Nanobody substitutions against an SMI1/KNR4 family protein

A tyrosine on a strand, offering a broad aromatic face for packing, was the most distinctive residue of the site on this target, an SMI1/KNR4 family protein from Actinomycetes. The binder was a nanobody. Every structure and effect described here came from computational prediction rather than measurement.

Target sequence: MTAAELLAASGRFSIAPGLSDSELGGIEREFGFTFAPDHREFLAAGVPTGVGWPDWRSPDRSALREALTAPVDGVLFDVAENDFWYEGWGPAFGDRLAAARAGLLIAPRMIPLYAHRYLPAAIPGHPVLSIYQTDVIVYGADLPDWLNREFAIGEPATHQARPTATFWSALTR

Starting nanobody: QVQLQESGGGLVQAGGSLRLSCAASGSVFGVISTTWYRQAPGKQREWVATMNEVGRTRYASSVEGRFTLSRDNAKNTVYLQMNSLKPEDTAVYYCNLADIRGKYWGQGTQVTVSS

Predicted complex (target, then binder):
């Protein structure tokens, strides 16, 4: 069963009608990213609603904009306040925040799935990552495995998670 | 609405130990992290330690090896065990809890380390 089928069959959440191709395309144009194919399929099948679920149809886009910028903003907060530096950005000469921002611009865009769980834009079949500031945790090898870990829905994966999103996967340790 | 209560601060001689507690009450919804900060008079607030939702911990370099986070889920409480205290550890210690709905702060507890 797909993750969307598992979630719907569980009866745990209210499920609004899935996003149309037009709605998905509108979101992608508005925010400048492409959904991963499995993330797109999940949202097309049905839109879960309630606390923690992004409201992709809300007329006030500010909460979505905050969720989309939160991964980058959280890393920059740790650079500024919590003594974080990523080795791959090289030595921290001069303006550390500017250097960190430049490095984060080339990392995959992280798209909100539920609460602080994310999937990278565009990359098919990527593990679900929990992202809060620089705490990055693999929270599912795929979407069905994530549902099992998050909500005890369905069964755990039999394969190991293999995160590949540059920068973000390095923080999963 | 979540309320945090720090406790366990006080006056201690250098080399001594204290255990701080951060007890959460109210409707906590999906804890993401619990973080200790400290602020000495006239200084900027400084990060001390964080426990994430799966119990992994991170520490500022100034306290690593001396301070230890632990959690009692039955009491909704995170503890900061502070060993080998130094005068430079003197500060008000603040607990911050983040959950799915928001971020919450306690009022702080004073730690004073005399030489």
């Amino acid at each position: 069963m797909t993750a969307a089928e598992l979630l719907a069959a569980s009866g745990r959440f209210s499920i609004a009608p899935g996003l149309s191709d037009s709605e998905l395309g509108g979101i992608e144009r508005e925010f400048g990213f492409t959904f991963a194919p499995d993330h797109r399929e999940f949202l097309a099948a049905g839109v879960p609603t309630g606390v923690g679920w992004p409201d992709w149809r809300s007329p006030d886009r500010s909460a979505l904009r905050e969720a989309l910028t939160a991964p980058v903003d959280g890393v920059l907060f740790d650079v500024a306040e919590n003594d974080f530096w990523y080795e791959g950005w090289g030595p921290a000469f001069g303006d550390r925040l500017a250097a960190a921002r430049a490095g984060l611009l080339i990392a995959p865009r992280m798209i909100p799935l539920y609460a602080h769980r994310y999937l990278p834009a565009a990359i098919p079949g990527h593990p679900v990552l929990s992202i809060y500031q620089t705490d990055v945790i693999v929270y599912g090898a795929d979407l069905p495995d994530w549902l099992n870990r998050e909500f005890a829905i369905g069964e755990p994966a039999t394969h190991q998670a293999r995160p590949t999103a540059t920068f973000w996967s390095a923080l999963t340790r | 609405q979540v309320q945090l209560q720090e406790s366990g601060g006080g006056l201690v001689q250098a080399g001594g130990s204290l255990r701080l507690s951060c007890a959460a009450s109210g409707s906590v919804f999906g804890v993401i992290s619990t973080t200790w900060y400290r602020q000495a008079p006239g200084k900027q607030r400084e990060w001390v330690a964080t426990m994430n939702e799966v119990g992994r911990t991170r520490y500022a370099s100034s306290v690593e090896g001396r301070f230890t986070l632990s959690r009692d889920n039955a009491k909704n409480t995170v503890y900061l065990q502070m060993n080998s205290l130094k005068p430079e550890d003197t500060a008000v210690y603040y607990c911050n809890l983040a959950d799915i709905r928001g971020k919450y702060w306690g009022q702080g507890t004073q730690v004073t380390v005399s030489s």

Numbering runs sequentially along each chain and follows no antibody scheme. In the starting model that tyrosine, Y132, was met by the nanobody's I32 and S33 from CDR1 and A98 and K103 from CDR3. The binder's F29, I100 and R101 gathered around V51 in a target loop, while CDR2 faced a more polar patch that included target H116, R117 and D135. This design was the first reference, meaning the best so far, on which each new variant was built and against which it was judged.

Round 1 tried I100S in CDR3, and predicted binding was much weaker. The isoleucine had rested against target V51 and A115, whereas the serine variant could not be placed reliably. A small hydroxyl side chain was probably a poor cover for these nonpolar residues.

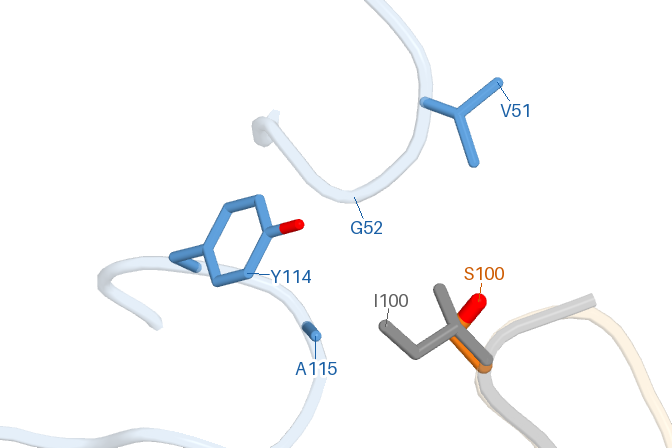
I100S laid onto the earlier pose, with the old side chain in gray, the new one in orange and target V51, G52, Y114 and A115 in blue. The close-ups each come from a single predicted structure, whose polar contacts are dashed; the text counts only contacts that most of the models share.

In round 2, the neighbouring substitution R101L made the modelled interaction much weaker. The arginine had lain against target V51, and with leucine no dependable pose emerged. Leucine ordinarily suits a valine partner, so that contact alone did not explain the loss; arginine's reach or charge may have mattered.

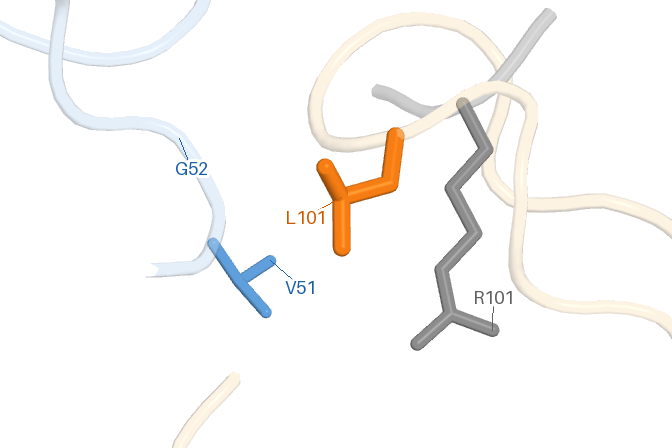
R101L beside target V51 and G52.

With I32L in round 3, the modelled interface deteriorated. This CDR1 isoleucine had packed against target H116 and Y132, and the variant's placement was uncertain. Because the two side chains are isomers, the result suggested that shape mattered here, perhaps the branch close to the backbone.

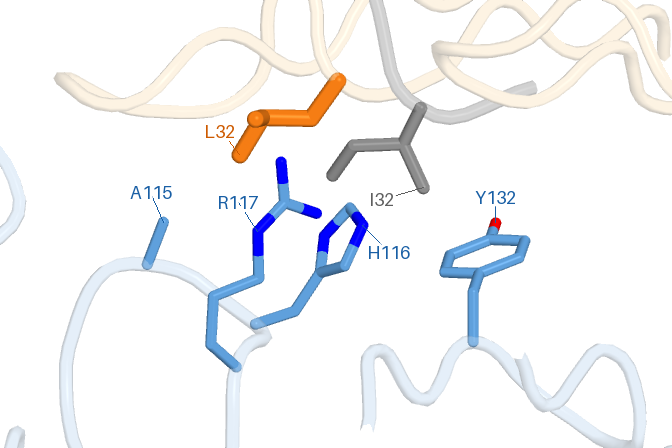
I32L with target A115, H116, R117 and Y132.

Round 4 introduced S33A, and predicted binding was stronger. Both serine and alanine sat against target Y132, so removing the hydroxyl may have given the ring a better nonpolar partner of similar size. The gain came despite the loss of a salt bridge between binder R58 and target D135. S33A was carried forward in the new reference.

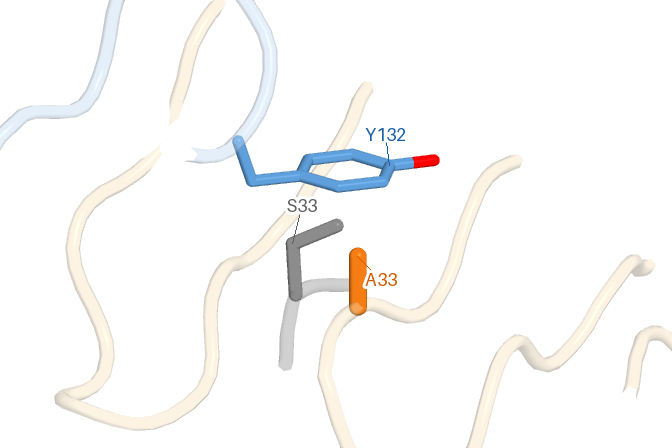
S33A next to target Y132.

I32T followed in round 5 and left the modelled interaction far weaker. The packing on target H116 and Y132 gave way to an unreliable pose. Threonine keeps isoleucine's early branch but is shorter and polar, so branching alone was apparently not enough.

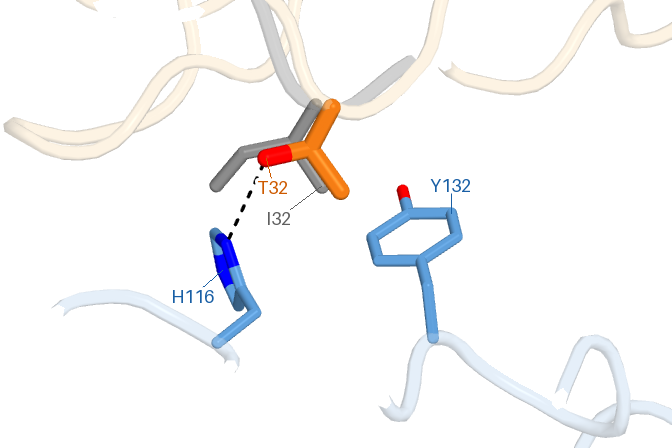
I32T with target H116 and Y132.

Round 6 tested I100Y, and predicted binding weakened. In the reference, the isoleucine touched target V51, Y114 and A115. The tyrosine kept Y114 and A115, added H116 and hydrogen bonded to target R117 and E150, but it let go of V51. The new polar contacts seemingly did not repay the loss of an aliphatic fit against that valine.

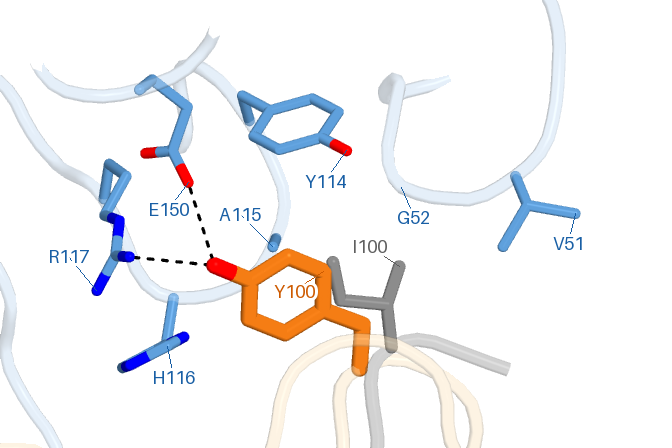
I100Y among target V51, G52, Y114, A115, H116, R117 and E150.

Round 7 combined I32H and A33V, and the modelled interface deteriorated sharply. Both original residues had leaned on target Y132, with the isoleucine also reaching H116, and the double variant had no trustworthy pose. A polar ring and extra bulk had arrived together, so this round could not apportion the blame.

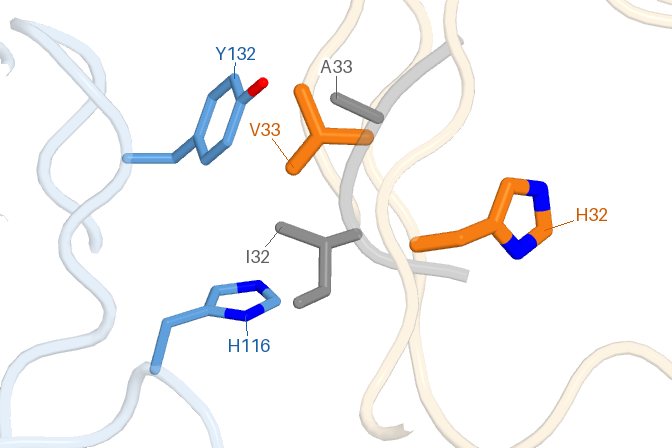
I32H and A33V near target H116 and Y132.

In round 8, R56G in CDR2 gave much weaker predicted binding. The arginine had lain along target R173 and hydrogen bonded to its backbone; the glycine variant could not be positioned with confidence. Glycine has no side chain to make such contacts, and it may also have loosened the binder's loop.

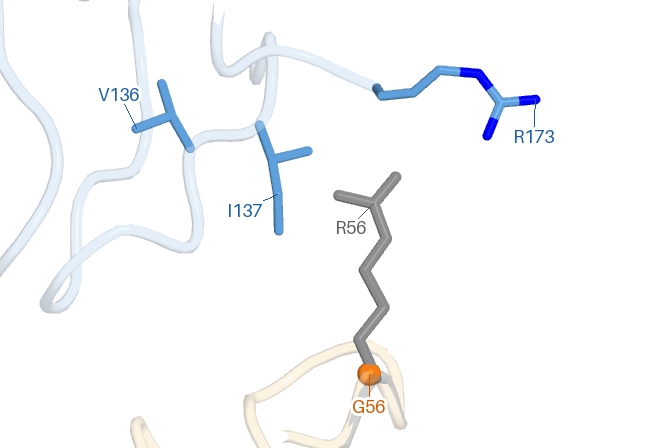
R56G laid onto the earlier pose, with target V136, I137 and R173.

Round 9 took A33V alone, and the modelled interaction became far weaker. Where alanine had fitted against target Y132, valine yielded no reliable arrangement. This substitution was therefore damaging even without I32H, most likely because there was little room beside the ring for additional methyl groups.

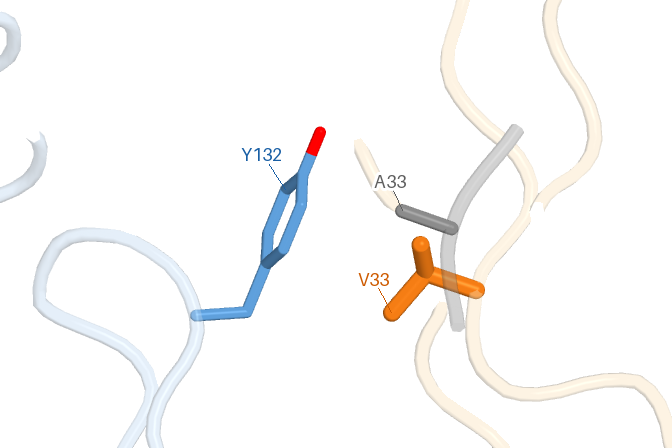
A33V beside target Y132.

F29M and E53R came together in round 10, and predicted binding fell steeply. The phenylalanine had covered target V51. The glutamate had hydrogen bonded to target H116 and S130 and formed a salt bridge with R117. No convincing pose remained. Putting a positive charge opposite R117 was a plausible cause, but neither substitution was tested alone.

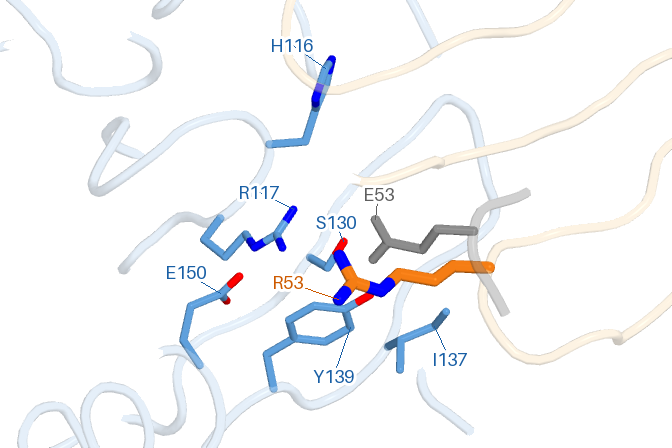
E53R with target H116, R117, S130, I137, Y139 and E150.

Round 11 brought I32D, under which the modelled interface deteriorated badly. The isoleucine's contacts with target H116 and Y132 had no dependable counterpart in the variant. Burying a short carboxylate against an aromatic face means stripping away its water, a cost that probably went unrewarded here.

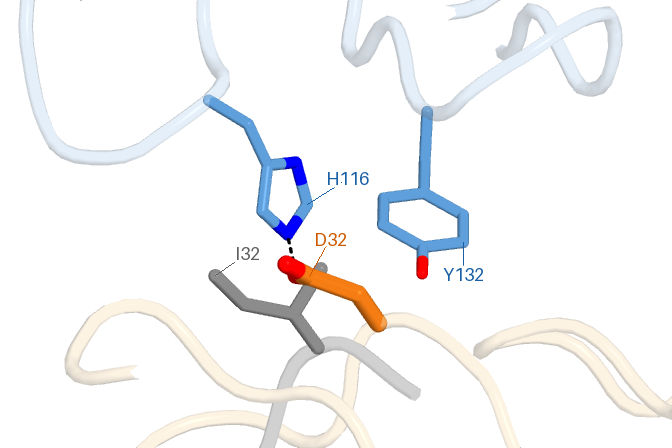
I32D near target H116 and Y132.

Round 12 paired T50Q with G55D in CDR2, and the modelled interaction got much stronger. Neither original residue had made a persistent contact with the target. The glutamine only grazed target Y132, Q133 and D135, and the aspartate found no regular partner, so direct contacts explained little. Elsewhere, binder R58 regained its salt bridge with target D135, which hinted at a better seated CDR2. The effect could not be assigned to either substitution, and both joined S33A in the reference.

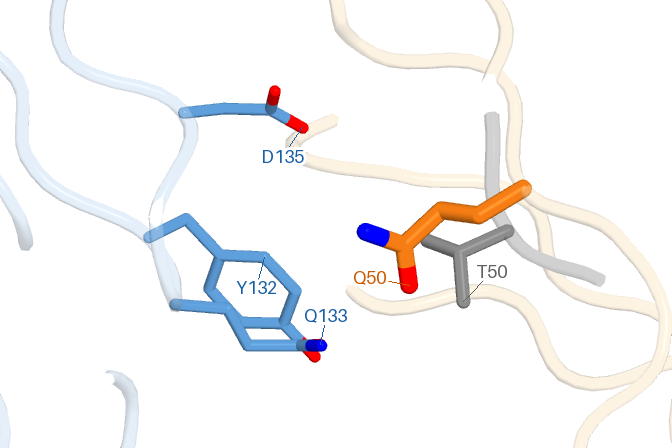
T50Q with target Y132, Q133 and D135.

R56Y, in round 13, made predicted binding far weaker. The arginine's packing and backbone hydrogen bond at target R173 disappeared, the tyrosine made no lasting contact, and the nanobody adopted a different pose. Bulk alone did not seem to replace a long, flexible hydrogen bond donor.

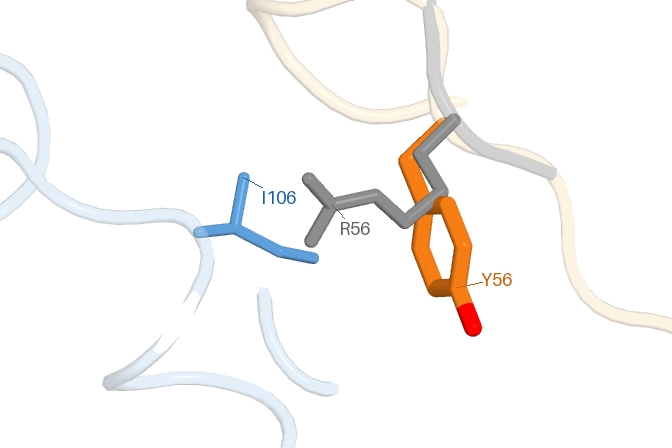
R56Y and target I106, with the old binder laid onto the new pose.

Round 14 repeated I32T on the updated reference, and the modelled interface deteriorated greatly. This time the contacts could be read: threonine still touched target H116 and Y132 and even hydrogen bonded to H116, while the framework's W47 lost its contact with target F77. The added bond apparently could not make up for the smaller nonpolar surface.

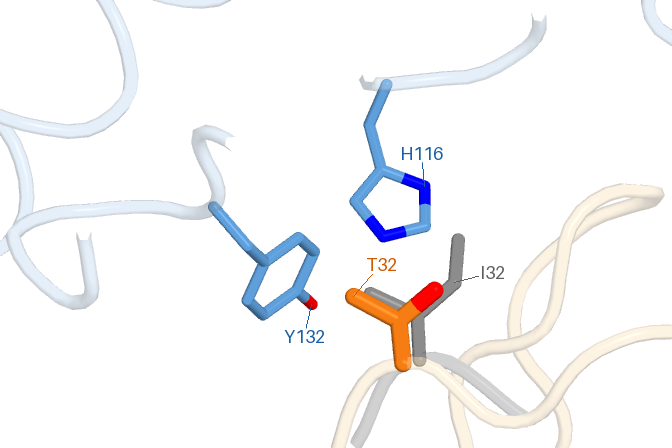
I32T alongside target H116 and Y132.

In round 15, R56Q weakened the modelled interaction. The hold on target R173 was lost, and in an altered pose the glutamine merely brushed target I106. The setback was milder than with glycine or tyrosine, but all three results pointed to a need for arginine's reach or its guanidinium group.

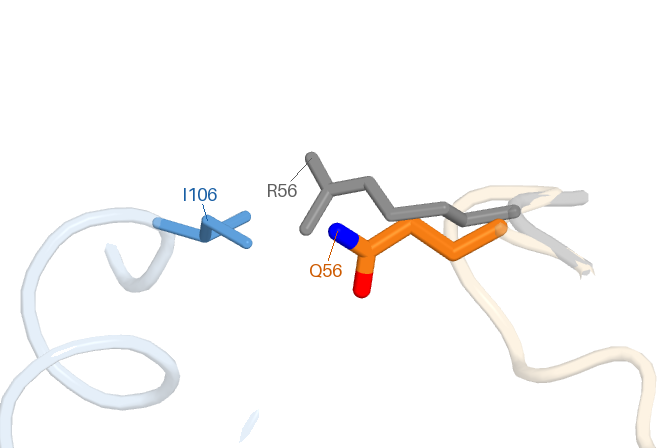
R56Q and target I106, with the old binder superimposed on the new pose.

Round 16 made V54L in CDR2, and predicted binding was much weaker. The valine had sat against I137 on a target strand, and the leucine variant had no well determined placement. Both are hydrophobic, so the likelier trouble was leucine's extra length or different branching.

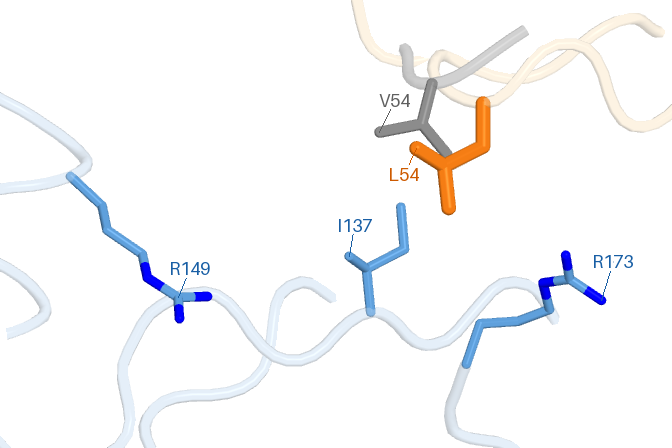
V54L with target I137, R149 and R173.

With F29W in round 17, the modelled interface improved. Tryptophan rested on target V51 as phenylalanine had, and the framework's Y37 gained a contact with F77 on a target helix. The broader ring may have covered the valine more fully or subtly adjusted how the nanobody sat. The substitution was kept.

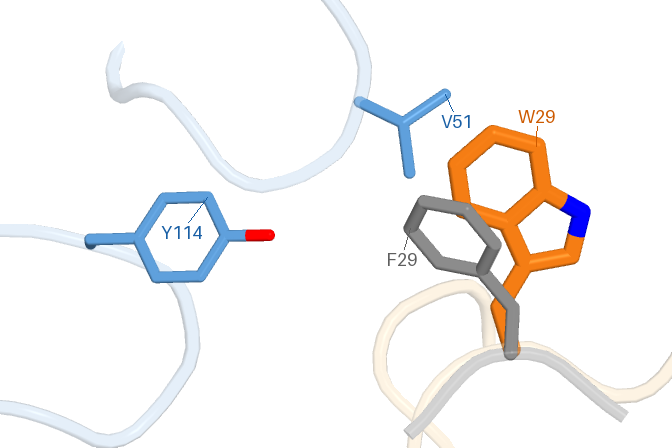
F29W beside target V51 and Y114.

The best design overall thus carried F29W, S33A, T50Q and G55D. Its predicted binding was far stronger than that of the starting nanobody, and its interface was modelled with confidence.

Final nanobody: QVQLQESGGGLVQAGGSLRLSCAASGSVWGVIATTWYRQAPGKQREWVAQMNEVDRTRYASSVEGRFTLSRDNAKNTVYLQMNSLKPEDTAVYYCNLADIRGKYWGQGTQVTVSS

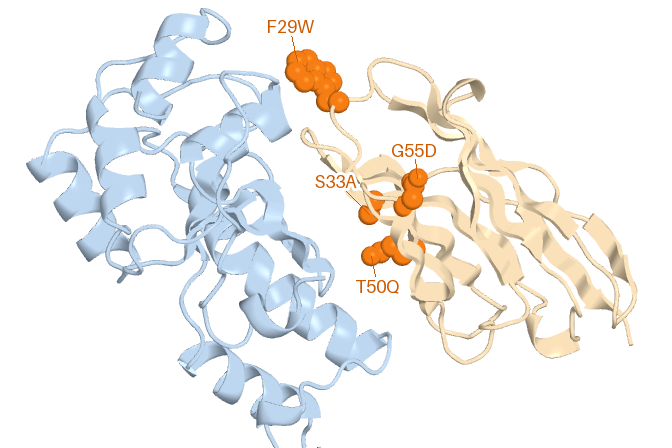
The whole final complex, with the target in pale blue, the binder in pale orange and the side chains that differ from the start as orange spheres.

Taken together, the predictions favored closely fitted nonpolar side chains around target Y132: isoleucine at binder position 32 and a small alanine at 33, with the untested A98 and K103 also meeting the ring. Around target V51 they favored a large aromatic at 29, isoleucine at 100 and arginine at 101. In CDR2 they preferred a compact valine at 54 against target I137, arginine at 56 against target R173, and the Q50 and D55 pair. The best model also had binder E53 paired with target R117, binder R58 bridging to target D78 and D135, and framework Y37 and W47 against target F77, although none of these was varied alone.

The predictions disfavored polar or reshaped side chains at 32, added bulk at 33 or 54, serine or tyrosine at 100, and every tested replacement of the arginines at 56 and 101. Charge reversal at 53 remained suspect. At positions 32 and 100, keeping the hydrophobic fit appeared to be worth more than gaining hydrogen bonds.